# Interface changes in a minibinder against a YchJ-like protein

The target was the YchJ-like middle NTF2-like domain-containing protein from Gammaproteobacteria.

Target sequence: MTDSPCPCGSAKPLDQCCGLYLSGKTYPKTAESLMRSRYSAYVLGNLPYLRLTWHPDTRPELDMDDLNTQWTRLEIVRSKQGLKRSVVEFRAWFQDGDMERALHEISLFKLYKKRWVYVEPLAEWP

Starting binder sequence: QLAADFPDDPRTRRALRRYLRSVRRYVARRYPDNPLLARVVRRALRDARRGWSPVRRLLREAARRSDDALVRLLARRLEYGVRRYLRRELRQ

Predicted starting complex, target first:
Amino acid sequence: MTDSPCPCGSAKPLDQCCGLYLSGKTYPKTAESLMRSRYSAYVLGNLPYLRLTWHPDTRPELDMDDLNTQWTRLEIVRSKQGLKRSVVEFRAWFQDGDMERALHEISLFKLYKKRWVYVEPLAEWP
Amino acid sequence: QLAADFPDDPRTRRALRRYLRSVRRYVARRYPDNPLLARVVRRALRDARRGWSPVRRLLREAARRSDDALVRLLARRLEYGVRRYLRRELRQ
């Protein structure tokens, strides 16, 4: 059984946090929990989950090269949960040689077929 | 097969330049201390005068070969963003 800390930084064990979503036992109820689960999917190399949780209109053709970043931690800056449209701003940190660097994104999430999915980055906080 | 590319015509070039100008501003705001990334975006904007194909080649080269890991990551994500934007803008 995996009781390792969840990669998303929640301080919960993986199997009691993002693991519930990654296994398909349930679906994230908020954009923030979806964002955390997608981050964990990148860390763990779970490409099927990334495809499943991406709006089909914006989903790129992902491959293993999209999983080569060595993510180290996730920082949620802020989130705004709406009924059909939600936004999460985050920094996803990764190791680049001896340096830690960050991808900084404001991400749009929408409700699609009763599930939250990632859509695209936004230029500004709405 | 590769995703169908966009026509090399004035409408595509105009849309591409519009998007890349917004990316230039975004990069300057989010990554002010990364001149290599700024250079990639400037080159992309210059190449956009000729269309999507040279911009795509530039972004793929940066994604594979840049010495800066952030540039490699963002160049790949930028290609996805351009394709998404052009798909929306050229739909009629």

However believable, the structures and binding effects described here were all computed, and none was measured.

## The start of helix 4 and its surroundings

The first variant changed A to S at position 69, in the binder's helix 4, where alanine rested against target D96. Predicted affinity fell. Serine kept that contact and added a hydrogen bond to D96, so the contacts alone did not explain the loss. Possibly the bond failed to repay the cost of pulling water away from two polar groups.

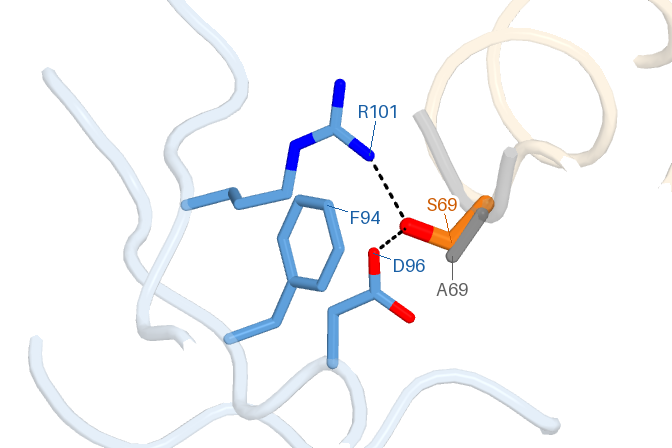
A to S at position 69, with the old side chain in gray, the new one in orange, and target F94, D96 and R101 in blue. In every panel, a dashed line is a polar contact in that particular model; only those that persist from model to model count as bonds in the text.

A to M at position 69 replaced the same alanine beside target D96. This was computed to be strongly unfavorable. Methionine reached target T69 and F94 as well as D96, but touching more of the target brought no benefit. A long, flexible side chain may have been awkward to fit here.

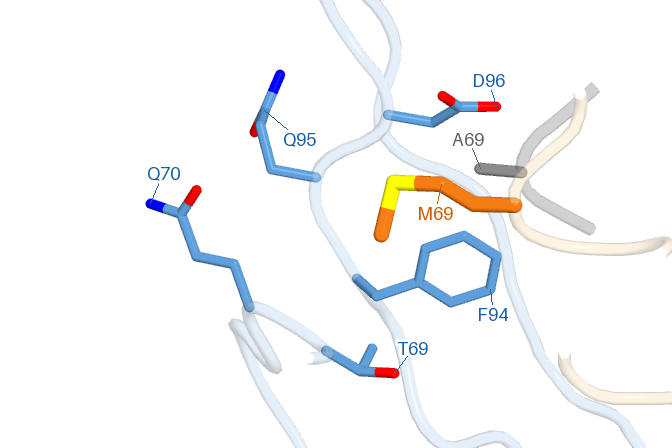
A to M at position 69, near target T69, F94 and D96.

Next came R to M at position 29, Y to I at position 31 and D to E at position 68. Binder R29 had only grazed target A123 and E124, while Y31 hydrogen-bonded to the backbone of target H104. Binder D68 formed a salt bridge with target R101, close to the like-charged D96. Predicted affinity fell sharply, and the binder could not be placed reliably. Isoleucine lacks tyrosine's hydroxyl and glutamate extends the charge farther out, but neither could be singled out as the cause.

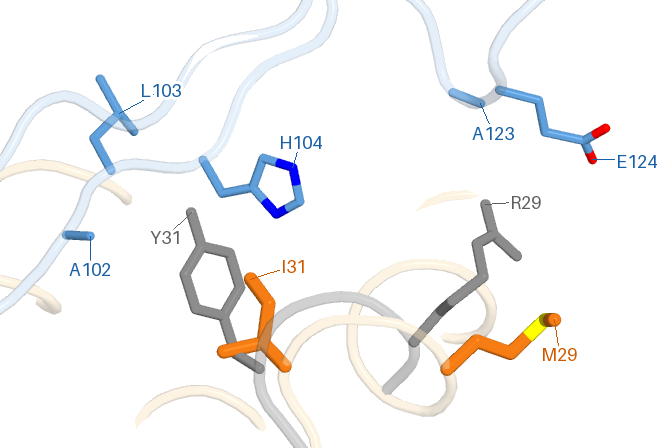
Y to I at position 31 and R to M at position 29, laid onto the parent pose near target H104, A123 and E124.

Another variant combined D to N at position 68, L to E at position 73 and R to D at position 76. On the target, R101 had paired with the aspartate, W71, F94 and L103 had surrounded the leucine, and D63 and D66 had paired with the arginine. The set was expected to hurt badly, and no dependable complex emerged. It plausibly combined lost salt bridges, a charge in a hydrophobic patch and repulsion between acids.

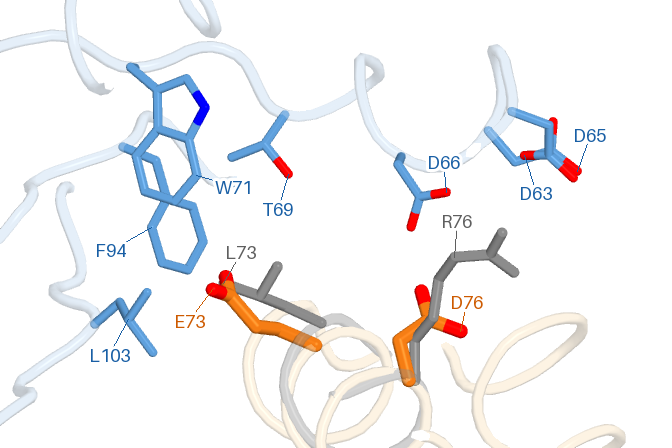
L to E at position 73 and R to D at position 76, overlaid on the parent pose with target D63, D66, W71, F94 and L103.

## Along helix 4 and across to helix 1

R to Q at position 84 replaced an arginine that lay against target T58 and E120 and formed a salt bridge with the latter. The change was computed to be unfavorable. Glutamine kept only the T58 contact, suggesting that the interaction with E120 had been useful.

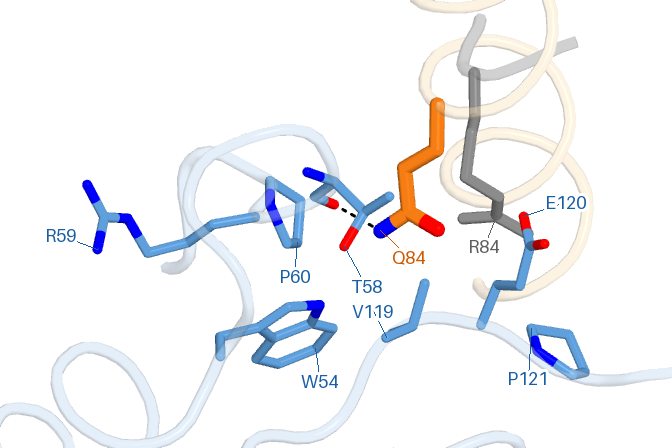
R to Q at position 84, near target T58 and E120.

R to M at position 30, A to E at position 69 and R to S at position 84 were made together. Binder R30 had leaned on target H104 and I106 and hydrogen-bonded to the A123 backbone. Binder A69 and R84 had touched target D96 and the T58/E120 pair, respectively. Predicted affinity fell.

Methionine kept the packing but lost the backbone bond. Glutamate bonded to target T69 and touched F94, though it sat near the negative D96. Serine still touched both partners, with a hydrogen bond replacing the salt bridge. Among other shifts, binder R76 lost its pairing with target D63. Poorer charge matching may have outweighed the new contacts.

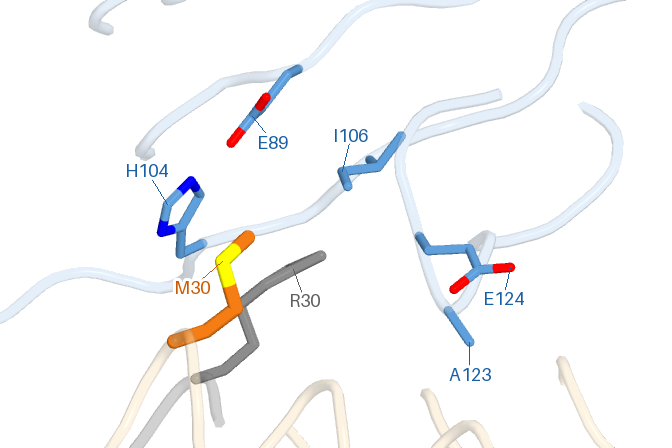
R to M at position 30, near target H104, I106 and A123.

R to A at position 88 removed the binder's other arginine paired with target E120. Predicted affinity fell steeply. Alanine made no lasting contact with the target, and since nothing else was changed, the missing long, positive side chain was the likely cause.

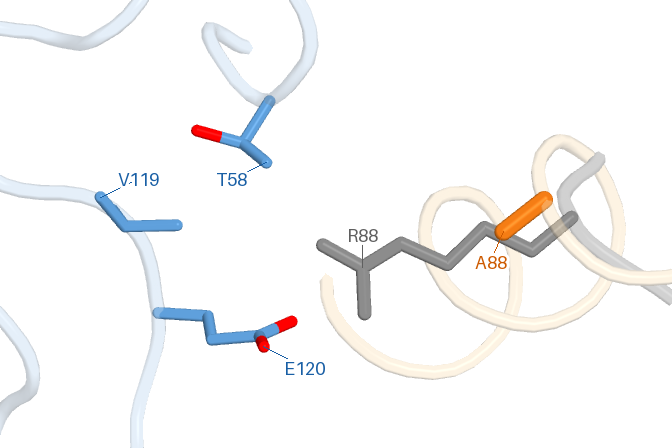
R to A at position 88, near target T58, V119 and E120.

The next variant carried A to I at position 69, L to Y at position 70 and L to E at position 74. Binder A69 had touched target D96, L70 had nestled against target F94 and R101, and L74 had just brushed target L103. The combination was computed to be highly unfavorable and gave no trustworthy binding arrangement. Crowding or the new charge near a hydrophobic surface could have been responsible.

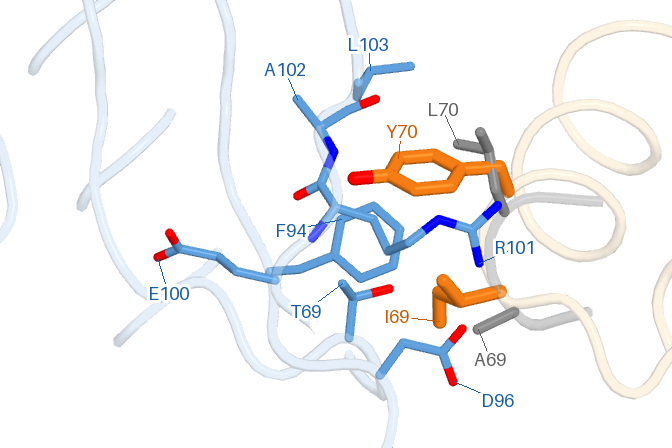
L to Y at position 70 and A to I at position 69, placed on the parent pose beside target F94, D96 and R101.

A to P at position 69 was tried with R to Q at position 77 and Y to R at position 80. The alanine had adjoined target D96, and the arginine had lain on target L103 while pairing with E105. The tyrosine had covered target P60 and D66, hydrogen-bonding to the latter. These changes were expected to hurt greatly. The binder's placement was uncertain, so the effect of proline's rigid backbone could not be separated from the loss of the other two side chains.

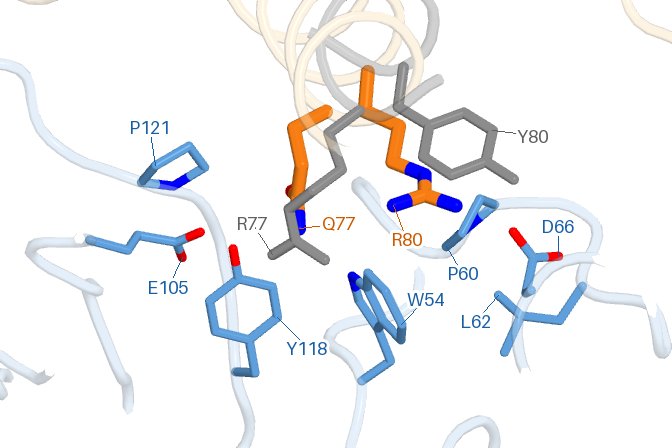
Y to R at position 80 and R to Q at position 77, near target P60, D66 and E105.

R to N at position 76 altered only the arginine that bridged target D63 and D66. A large fall in predicted affinity followed. Asparagine hardly reached D66, and new contacts from binder Y26 and Y80 did not compensate. This acidic stretch of the target probably needed both the length and the charge of arginine.

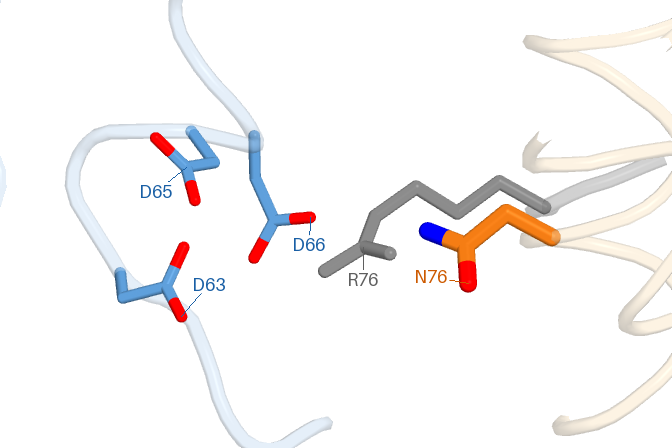
R to N at position 76, facing target D63, D65 and D66.

P to G at position 7, L to F at position 74 and R to Q at position 77 came as a set. The proline, in a loop, had no persistent target contact. The leucine had skimmed target L103, and the arginine had engaged L103 and E105. The result was computed to be very unfavorable, with no well-defined complex. Extra loop flexibility, added bulk and a lost salt bridge were all possible causes.

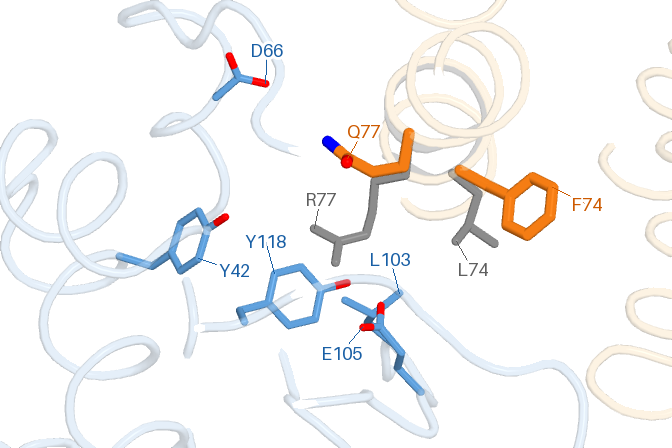
R to Q at position 77 and L to F at position 74, laid onto the parent pose near target L103 and E105.

Then came R to A at position 30, L to F at position 73 and R to K at position 84. Binder R30 had contacted target H104, I106 and A123, L73 had sat among target W71, F94 and L103, and R84 had met target T58 and E120. Predicted affinity fell a long way, and the new contacts could not be assigned reliably. Two of the changes looked conservative, but shape can matter even when hydrophobicity or charge is preserved, and the third removed most of a side chain.

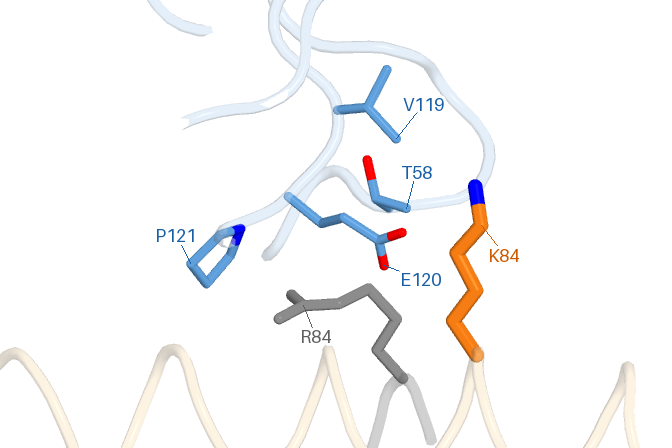
R to K at position 84, near target T58 and E120.

## Opposite the target's strands

D to A at position 68 removed the binder's loop aspartate, which paired with target R101 but also lay near target D96. This was expected to hurt considerably. Alanine made only glancing contact with D96. Elsewhere, new hydrogen bonds appeared, but binder L73 came away from target F94 and binder R84 lost its packing against target E120. The salt bridge was apparently worth more than relief from the neighboring like charge.

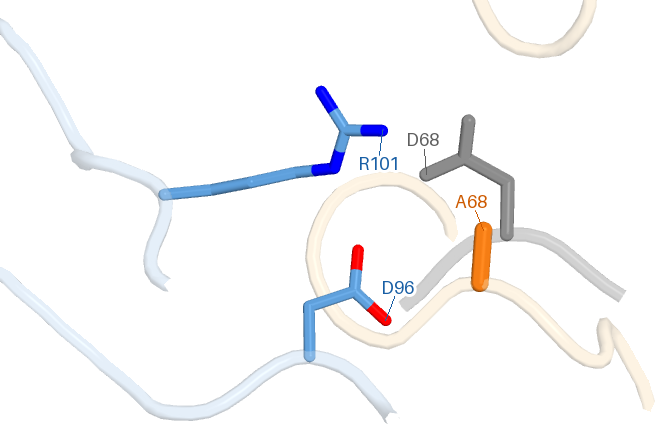
D to A at position 68, beside target D96 and R101.

A to Y at position 69 returned to the alanine against target D96. Predicted affinity fell heavily, and no convincing binding mode was found. Together with the methionine result, this suggested that the site had little room for a bulky side chain.

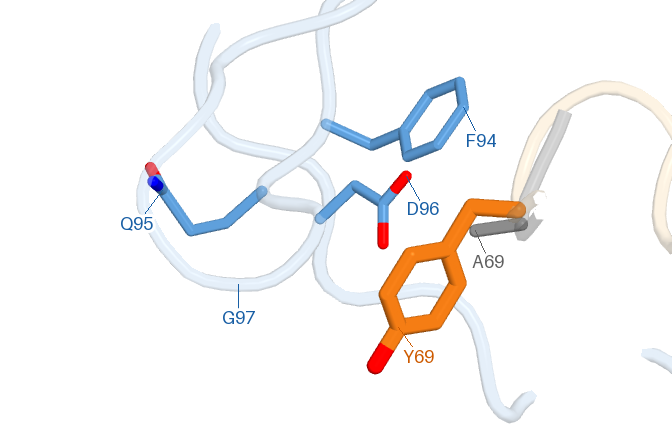
A to Y at position 69, overlaid on the parent pose near target F94, Q95 and D96.

R to Q at position 77 was now made alone, replacing the arginine that rested on target L103 and paired with E105. It was computed to be strongly unfavorable. Glutamine scarcely touched either residue, presumably because it is shorter and neutral. This change could therefore have accounted for much of the loss in both earlier combinations containing it, although that did not clear their other changes.

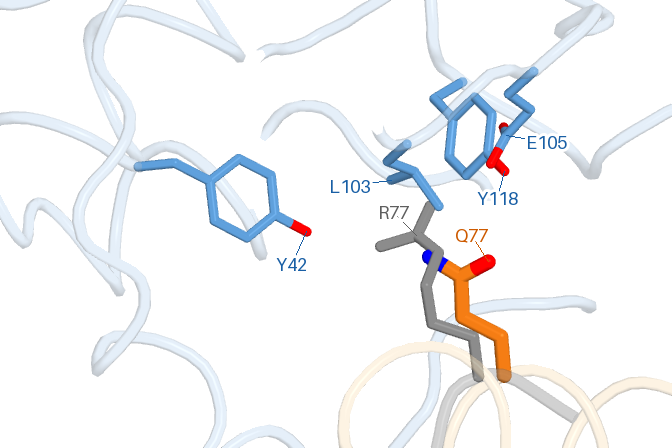
R to Q at position 77, near target L103, E105 and Y118.

## Helix 1 and the target's acidic stretch

Y to I at position 26 replaced a helix 1 tyrosine that hydrogen-bonded to the backbone of target H104 and touched A123. Predicted affinity rose sharply, and this variant became the parent sequence.

Isoleucine kept the A123 contact and gave up the hydrogen bond. Meanwhile, binder R30 gained a bond to the backbone of target L122, and the backbone of binder A69 gained one to target D96. A smaller hydrophobic side chain may have let the binder settle more snugly, with benefits beyond the changed position.

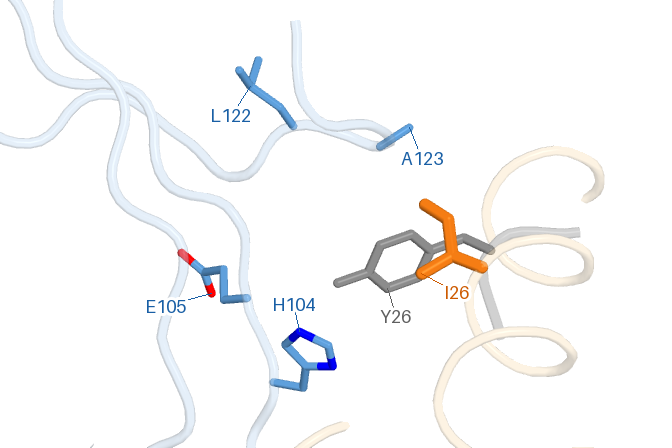
Y to I at position 26, near target H104, L122 and A123.

On that background came R to N at position 29, D to L at position 47 and Y to K at position 80. In the parent sequence, R29 hydrogen-bonded to the backbone of target A123, and D47, in helix 2, had no regular target contact. Binder Y80 lay against target P60, L62 and D66 and bonded to D66. The set was expected to help, and all three changes joined I26 in the parent sequence.

Asparagine preserved the backbone bond, and leucine stayed out of the interface. Lysine formed salt bridges with target D63 and D66 and a hydrogen bond to the E61 backbone. Binder I26 also gained packing against target P121 and L122, while R30 lost its bonds to the backbone of target H104 and L122. Another positive charge facing the acidic stretch was a plausible explanation, but no variant isolated it.

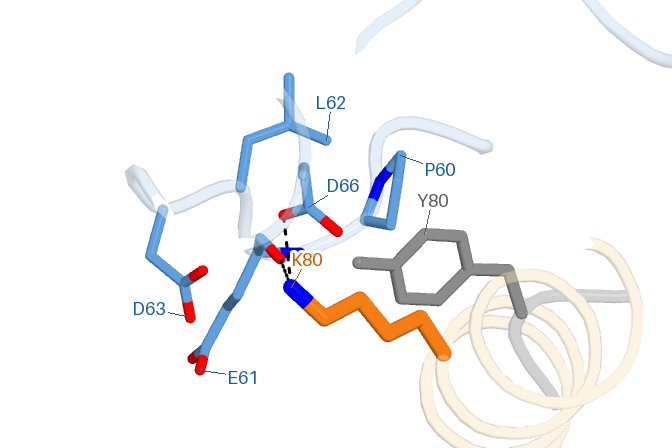
Y to K at position 80, near target E61, D63 and D66.

R to Y at position 30, Y to L at position 31 and R to S at position 76 were applied to this parent sequence. Binder R30 had spanned target H104, E105 and I106 and bonded to the A123 backbone, while Y31 had held target H104. Binder R76 had paired with target D63 and D66 and touched D65. Predicted affinity fell drastically, leaving the binder without a reliable placement. Losing R76 had already been costly alone, though the other changes may have contributed.

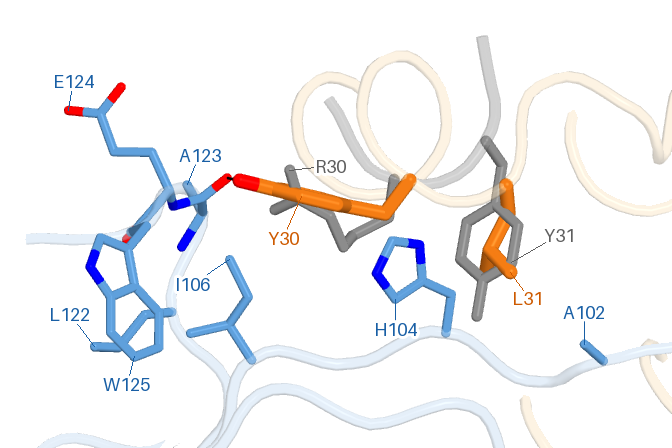
R to Y at position 30 and Y to L at position 31, near target H104, I106 and A123.

## The interface as a whole

The best design carried Y to I at position 26, R to N at position 29, D to L at position 47 and Y to K at position 80. Its predicted affinity was far above that of the starting binder, and its interface was modelled with confidence.

Final binder sequence: QLAADFPDDPRTRRALRRYLRSVRRIVANRYPDNPLLARVVRRALRLARRGWSPVRRLLREAARRSDDALVRLLARRLEKGVRRYLRRELRQ

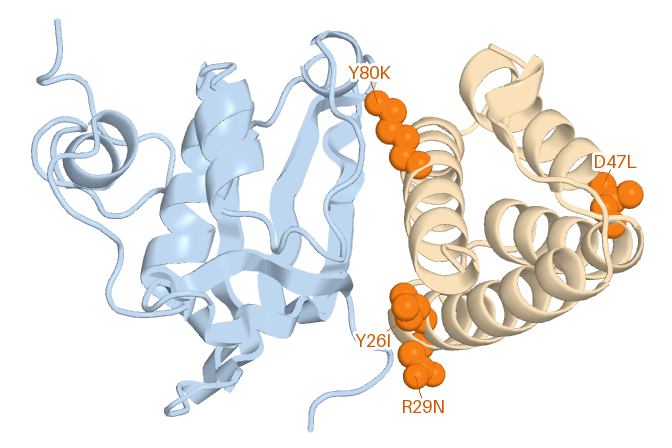
The final complex, with the target in pale blue, the binder in pale orange and the side chains that differ from the start as orange spheres.

The predictions favored long, positive side chains along helix 4. Binder R76 and K80 paired with target D63 and D66. Binder R84 and R88, initially paired with target E120, ended up against the target loop around D57. Replacing R76, R77, R84 or R88 alone with a neutral residue lowered predicted affinity, although R77 was not among the final design's main contacts.

Near the start of that helix, the favored pattern was an acidic D68 for target R101, a small A69 beside target D96, and leucines at positions 70, 73 and 74 for target F94 and L103. Those leucines were only changed in combinations, so their individual importance was less certain.

On helix 1, the predictions preferred a compact, hydrophobic I26 against target P121, L122 and A123, the only change computed to help by itself. Binder N29, R30 and the adjoining loop's Y31 supplied hydrogen bonds to the target backbone.

The predictions argued against bulk at position 69, removing salt bridges and, more tentatively, placing acids against the target's hydrophobic or acidic patches. An added contact was not enough to make a change favorable unless the side chain's size and charge also suited the site.